Single and paired replacements in a minibinder against a DUF4440 domain-containing protein

The target is a DUF4440 domain-containing protein from Pseudoalteromonas.

Target sequence: MKSNLPVDLSLSQHLVMLELSLLKPNVRASSQMLDNLLADDFVEFSATGKCFDKQHVLSRLPSEMMPDFHNQDFDVRLISAEIAQVTYRARLVRDKEPRPQFSNRSSIWRKTTDGWQMVFHQGTPCAEFTIDKK

Starting binder sequence: MSELERRLLERYERNRFAIFFAIFDSDDDEFFEEYRDLSSEFMREGPDDEESLRRFRRKIARFLVRFERKHRSLLEEQ

Predicted complex (target, then binder):
């Protein structure tokens, strides 16, 4: 009967919550919150093919216009006890853009003494997918 | 524990992601931050005995009631 890993389910929800925290305007406007969530060696490969490090993200996000996000199909797996991967699919609608942008997303999170930090994020454009209902 | 608390806690324990996305989609930053703080506390403390689990379940239930009273979005299933 007990084949479920309750700690794993709780960790899965926690990492998805941390992932989506980075999409919140109040988090993106706070250098302290971003510093807590992003590792010092953080790297992002954006869906437009650009590469950003932590310092660039900290300087960019506070003034960046927020797209309208829809994120679904979250999966979390432990690569090791201290390394997890979060994957999902995202639809972004930007102001003044005529079409939604679809992408596959992957993040690597690393455990620290104080919690978890994102060390890597990548977006890859993908074909349109069906938006799930609640 | 009130009836509303019991219903909301049952939904939370049955499908935590559905509750989380309702909180995220509300765009209420204060509730989202409070939920993040509760989740971080749970992960840090790792409650593993009945009393500590009961205390955490009460914290969550009270949070969910406050959220539901403001947003009325957690009991929408049909």
């Amino acid at each position: 009967m007990k084949s479920n890993l309750p700690v794993d389910l709780s960790l899965s929800q926690h990492l998805v919550m941390l992932e989506l925290s980075l999409l919140k305007p109040n988090v993106r406007a706070s250098s302290q919150m971003l510093d807590n969530l992003l590792a010092d060696d953080f790297v992002e490969f954006s869906a437009t093919g650009k590469c950003f490090d932590k310092q660039h993200v900290l300087s960019r996000l506070p003034s960046e216009m927020m797209p309208d996000f829809h994120n679904q199909d979250f999966d979390v797996r432990l690569i090791s006890a201290e390394i997890a991967q979060v994957t999902y699919r995202a639809r972004l609608v930007r102001d003044k853009e005529p079409r939604p942008q679809f992408s596959n997303r992957s993040s690597i999170w690393r455990k620290t003494t104080d919690g978890w930090q994102m060390v890597f994020h990548q977006g890859t454009p993908c074909a349109e997918f069906t938006i799930d209902k609640k | 524990m009130s009836e509303l608390e019991r219903r909301l806690l049952e939904r939370y324990e049955r499908n935590r992601f559905a509750i989380f996305f309702a909180i995220f989609d509300s765009d209420d930053d204060e509730f989202f931050e409070e939920y993040r703080d509760l989740s971080s506390e749970f992960m840090r403390e790792g409650p593993d005995d009945e009393e500590s689990l009961r205390r955490f379940r009460r914290k969550i239930a009270r949070f969910l009631v406050r959220f539901e009273r403001k947003h009325r979005s957690l009991l929408e299933e049909q």

All structures and binding outcomes here are predictions drawn from a modeled interface, not measurements.

Candidate 1. Under F20V in binder helix 2 and Y35T in helix 3, predicted binding is essentially unaffected relative to the parent, here the starting design. Binder F20 lies against target V16, M17 and L20, whereas the smaller valine reaches only M17. Binder Y35 hydrogen-bonds to target Q13, and threonine trades that bond for contact with target M17. Binder F32 also gains contact with target L20, so repacking may offset the loss of the two rings. Neither replacement is kept.

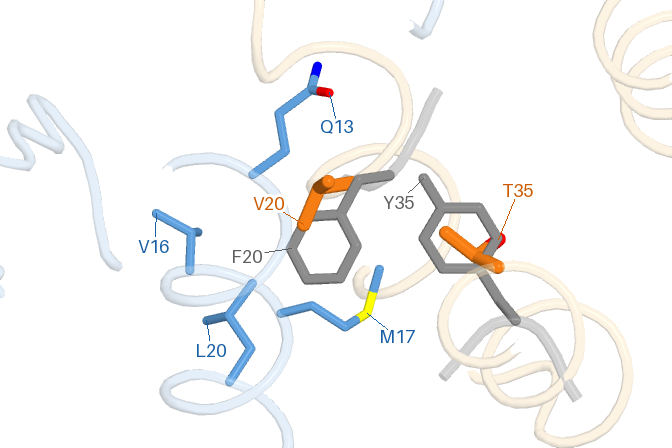
F20V and Y35T beside target Q13, V16, M17 and L20, with old side chains in gray, new ones in orange and target residues in blue. Throughout, dashed lines are the polar contacts of just the one model drawn; a bond that most other predictions lack is treated as absent in the text.

Candidate 2. S39R in binder helix 3 produces looser predicted binding than the parent. The serine forms a hydrogen bond to target H14, while the arginine variant cannot be placed reliably on the target. A long, charged side chain may fit poorly where a small hydroxyl group meets the target helix. The parent is retained.

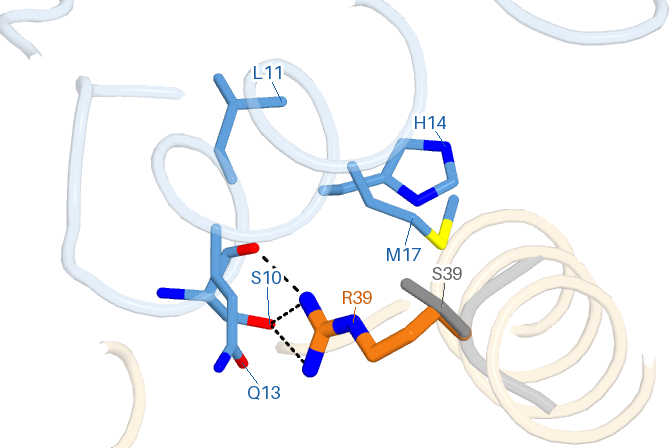
S39R with target S10, L11, Q13, H14 and M17.

Candidate 3. F24Q in helix 2 is predicted to make the design a far looser binder than the parent. Binder F24 rests on target L20 and K24 and makes a backbone hydrogen bond to that lysine. The variant has no dependable bound arrangement. Because glutamine offers the same backbone groups, loss of the nonpolar ring is the likelier cause. F24 stays.

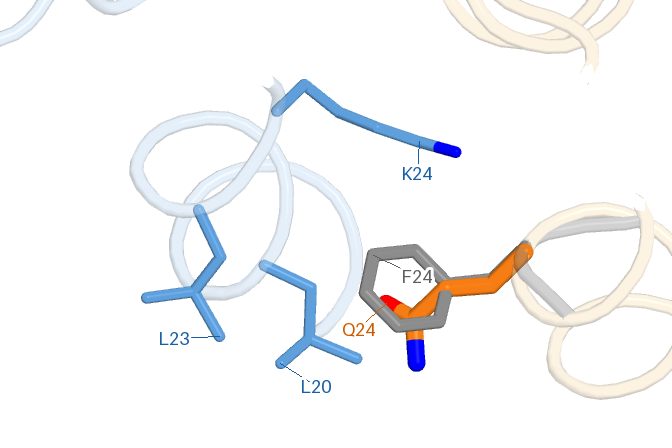
F24Q, laid onto the parent's pose, with target L20, L23 and K24.

Candidate 4. If D27Y is made in the loop between binder helices 2 and 3, binding is expected to be poorer than the parent's. The aspartate only grazes target K24, and the position of the tyrosine variant is uncertain. So slight an original contact does not explain the decline. The replacement is dropped.

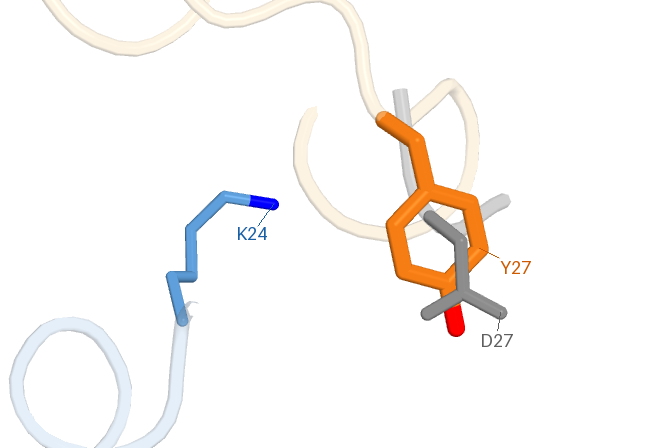
D27Y near target K24.

Candidate 5. Relative to the parent, F42W in binder helix 3 does not appreciably alter the predicted association. Phenylalanine makes marginal contact with target S10, and the larger tryptophan settles against target L9. This added nonpolar contact at the edge of the site appears to be worth little, and it is not carried forward.

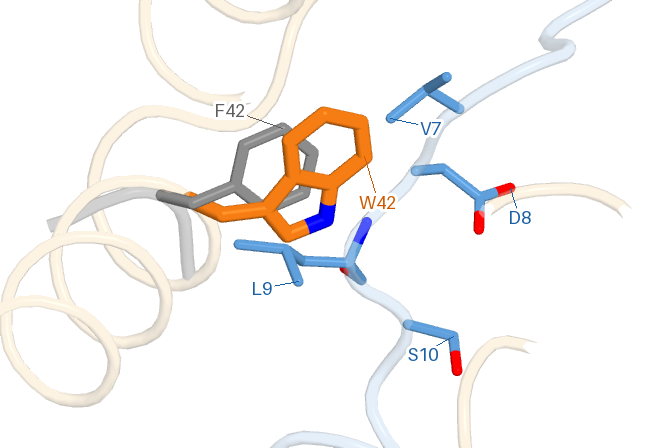
F42W with target V7, D8, L9 and S10.

Candidate 6. D27A, in the binder loop, yields a design predicted to grip the target about as firmly as the parent. Alanine, like aspartate, just brushes target K24. The negative charge therefore seems dispensable, which suggests that the decline with tyrosine reflects its bulk or its effect on the loop. The parent is unchanged.

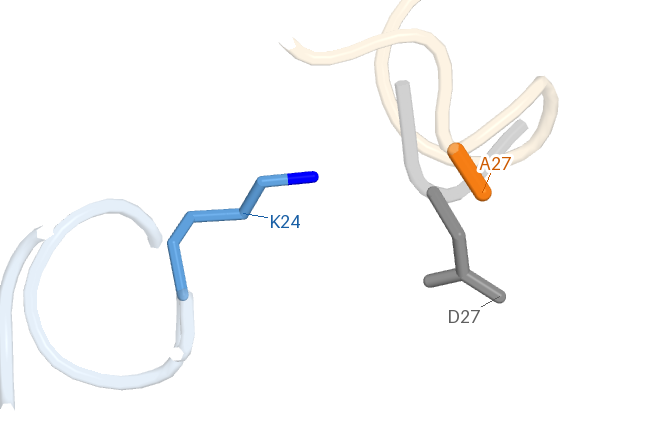
D27A near target K24.

Candidate 7. Under Y12H in binder helix 1, predicted binding stays level with the parent's. Tyrosine scarcely reaches target Q13, whereas histidine lies against target L9. Binder Y35 and S39 gain contact with target M17, and binder F17 loses contact with target S12. These shifts appear to bring no net advantage, and the histidine is not adopted.

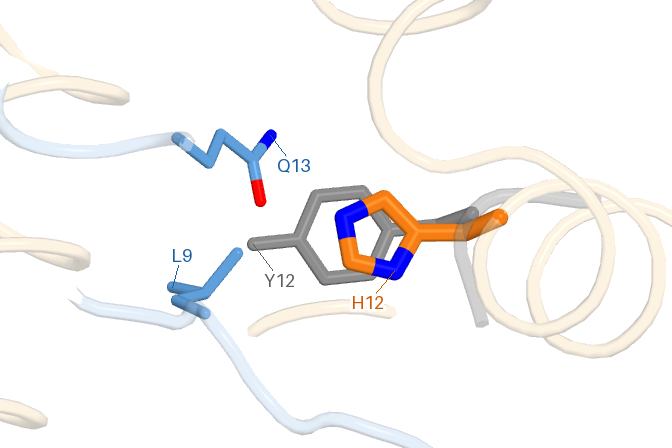
Y12H with target L9 and Q13.

Candidate 8. R36N in binder helix 3 produces much looser predicted binding than the parent. The arginine leans on target M17 without forming a salt bridge, so its useful feature may be the hydrocarbon stretch of its side chain. Asparagine is short and polar and would cover the methionine poorly, although the variant's pose is too uncertain to confirm this. It is discarded.

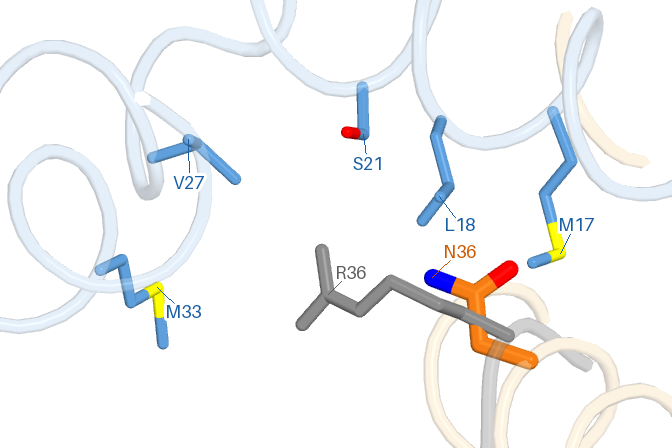
R36N with target M17, L18, S21, V27 and M33.

Candidate 9. F20Y in helix 2 is expected to make the design a far looser binder than the parent. Binder F20 sits on the nonpolar patch of target V16, M17 and L20, and no credible complex emerges with tyrosine. The added hydroxyl may crowd this patch or be buried without a hydrogen-bond partner. Since valine is tolerated alongside Y35T in candidate 1, the position seems to accept a smaller nonpolar group more readily than a polar extension. F20 is retained.

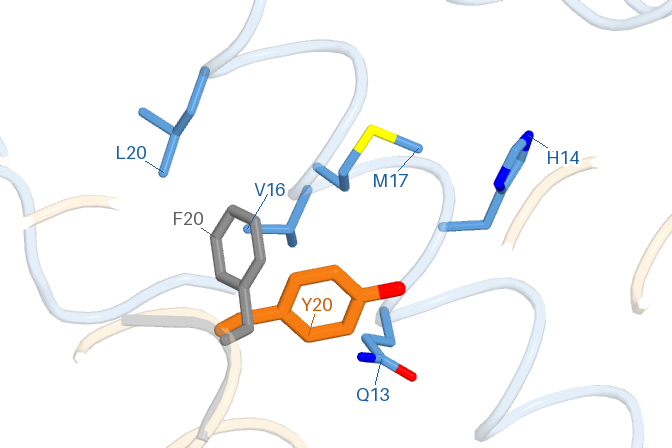
F20Y, laid onto the parent's pose, with target Q13, H14, V16, M17 and L20.

Candidate 10. If F17M in binder helix 2 and F42N in helix 3 are made together, predicted binding is better than the parent's. The new methionine keeps the phenylalanine's contacts with target Q13 and V16 but gives up target S12. At binder position 42, asparagine skims target S10 just as phenylalanine does. A flexible methionine may fit the target helix more comfortably, and asparagine may suit a peripheral site, but no contact is gained and neither replacement is tested alone. Both are carried forward in the new parent.

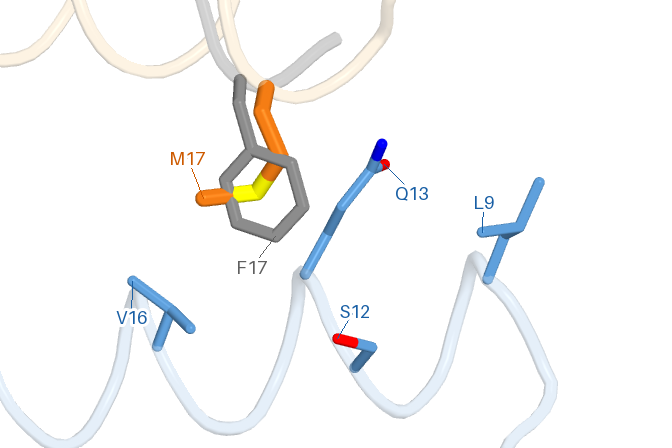
F17M with target L9, S12, Q13 and V16.

Candidate 11. Relative to the parent, F32S and M43Y, both in binder helix 3, greatly weaken the predicted association. Binder F32 covers target M17, S21 and K24, while binder M43 fits against target S10, L11 and H14. The variant cannot be positioned with confidence. Serine removes a broad nonpolar surface, and tyrosine puts a rigid ring in place of a flexible chain, so either or both could be responsible. Neither is kept.

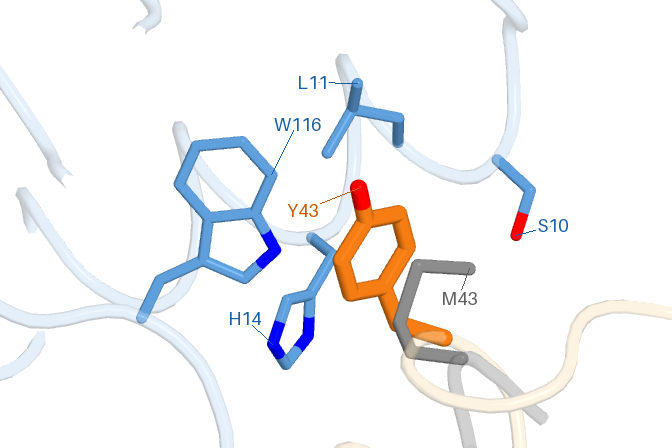
M43Y with target S10, L11, H14 and W116.

Candidate 12. R36F in helix 3 yields a binder predicted to grip the target far more firmly than the parent. Arginine contacts only target M17, whereas phenylalanine spans target M17, L18 and S21. Nearby, binder Y35 adds packing against target Q13, and binder S39 against target M17. Together with the loss under asparagine, this suggests that the site favors a large nonpolar side chain that can cover both the methionine and the leucine. This candidate becomes the parent.

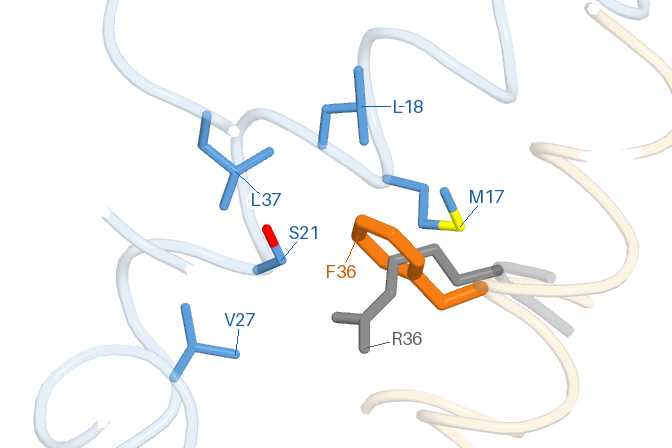
R36F with target M17, L18, S21, V27 and L37.

Candidate 13. Under Y12F in binder helix 1, predicted binding is better than the parent's. Tyrosine makes glancing contact with target Q13, and phenylalanine, which lacks only the hydroxyl, has no persistent contact with the target. The hydrogen bond from binder E33 to target N26 is also lost. The contacts do not explain the gain, which might arise from packing within the binder. Y12F is carried forward.

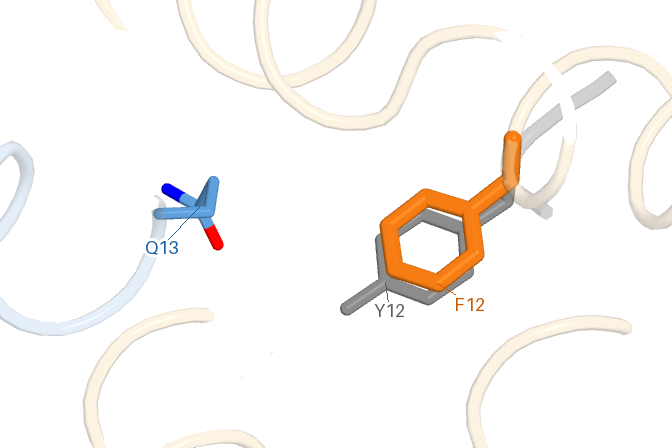
Y12F near target Q13.

Candidate 14. S26Q in binder helix 2 produces predicted binding roughly equivalent to the parent's. Neither serine nor glutamine engages the target consistently, so this exchange of polar side chains appears to lie outside the interface. Binder M17 picks up a contact with target S12 without evident benefit. The parent stands.

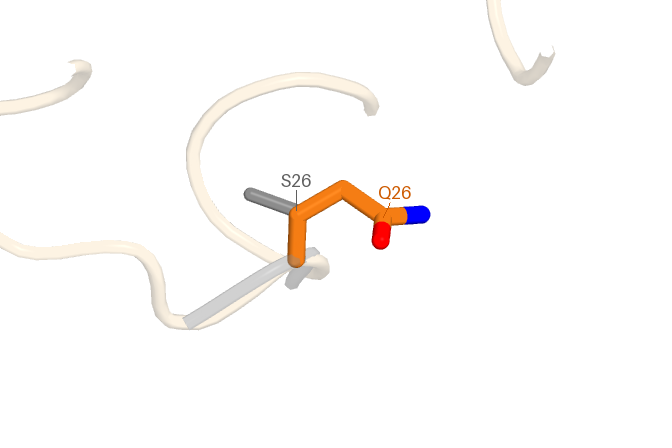
S26Q, with no target residue close enough to be drawn.

Candidate 15. F24M in helix 2 and S39R in helix 3 are together predicted to make the design a much looser binder than the parent. In the parent, binder F24 lies on target L20 and K24, and binder S39 hydrogen-bonds to target H14 while touching target M17. The variant gives no trustworthy pose, and this candidate alone cannot divide the loss between removing the ring and enlarging the serine. Both replacements are dropped.

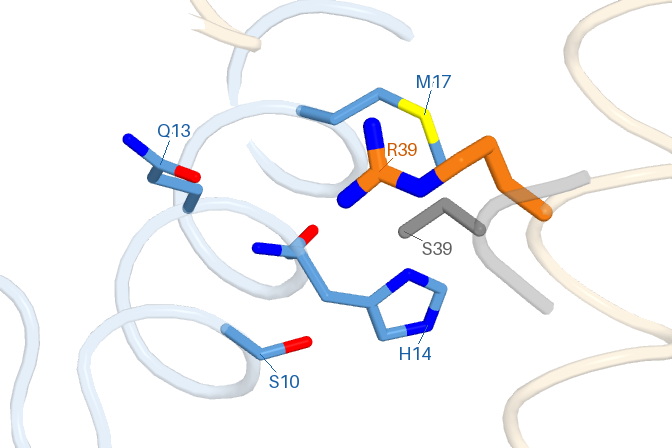
S39R, one of the paired replacements, with target S10, Q13, H14 and M17.

Candidate 16. If S39R alone is made in helix 3 of the current parent, binding is expected to be far poorer. Arginine keeps the contact with target M17 but loses the hydrogen bond to target H14. Binder R16, F20 and F21 also lose their respective contacts with target S10, Q13 and F74, which suggests that the larger residue shifts the binder on the target. A new salt bridge from binder D25 to target K134 does not compensate, nor do new contacts from binder D29 and F36 to target N26 and L37, respectively. S39R is thus sufficient for a large loss, leaving the role of F24M in candidate 15 unresolved. The serine stays.

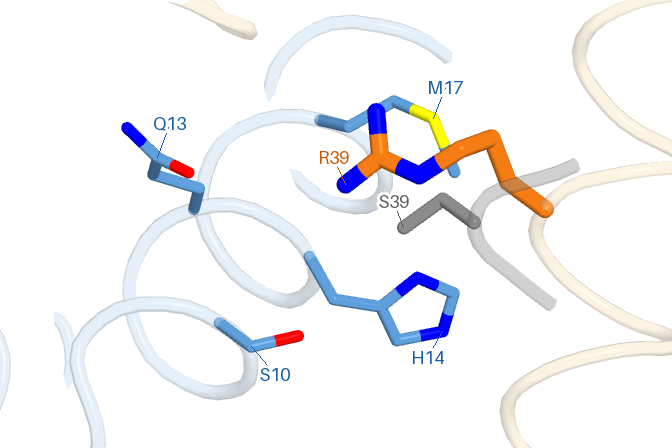
S39R alone, with target S10, Q13, H14 and M17.

Candidate 17. Relative to the parent, F21R and F24M, both in binder helix 2, sharply weaken the predicted association. Binder F21 presses against target L20 and F74, whereas arginine only skirts target N71 and F74. Methionine at binder position 24 preserves the contacts with target L20 and K24. Elsewhere, binder F20 loses contact with target Q13, binder F32 with target M17, and binder Y35 loses its hydrogen bond to target Q13. Binder D29 and E33 gain interactions with target N26, and binder F36 with target M33. Placing a charge at the nonpolar site of binder F21 is a plausible cause, but neither replacement is isolated. Neither is kept.

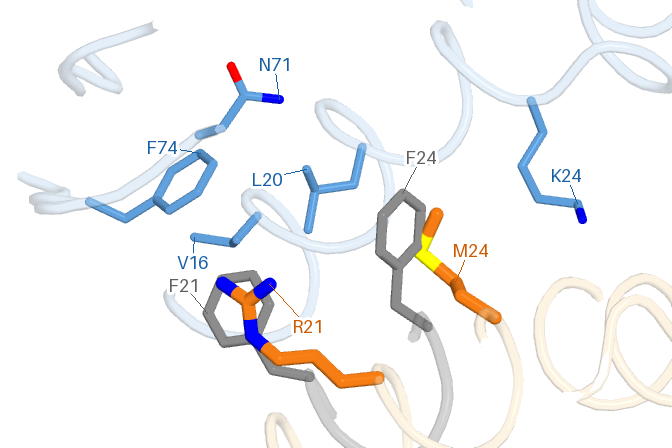
F21R and F24M with target V16, L20, K24, N71 and F74.

The best design overall is candidate 13, which carries Y12F, F17M, R36F and F42N. It is predicted to bind far better than the starting design, and its interface is modeled with confidence.

Final binder sequence: MSELERRLLERFERNRMAIFFAIFDSDDDEFFEEYFDLSSENMREGPDDEESLRRFRRKIARFLVRFERKHRSLLEEQ

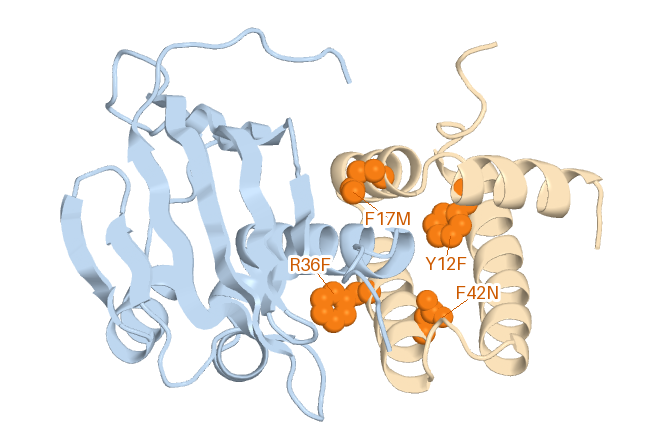
The whole final complex, with the target in pale blue, the binder in pale orange and the side chains that differ from the start as orange spheres.

The predictions favor a binder whose helices 2 and 3 present a largely nonpolar face to the target helix bearing V16, M17, L18 and L20. Phenylalanines at binder positions 20, 21, 24, 32 and 36 form the center of this face, flanked by binder R16, M17 and M43. The clearest preference is at position 36, where phenylalanine does far better than arginine and asparagine far worse. Tyrosine at 20 and glutamine at 24 are also strongly disfavored. The case for keeping binder F21, F32 and M43 is less direct, resting on their contacts and on paired replacements.

Around this center, the favored design keeps a small serine at position 39 to hydrogen-bond to target H14, and arginine there lowers predicted binding each time it appears. It also keeps a salt bridge from binder D29 to target K24, which is not tested, and a hydrogen bond from binder Y35 to target Q13, which candidate 1 loses without net cost. Binder positions 26, 27 and 42 tolerate some change, although tyrosine at 27 is disfavored. Phenylalanine at 12 and the pairing of methionine at 17 with asparagine at 42 are favored for reasons the contacts do not reveal. Overall, the predictions reward wider nonpolar coverage around target M17 and L18, and penalize polar groups in the central face and a long, charged side chain opposite target H14.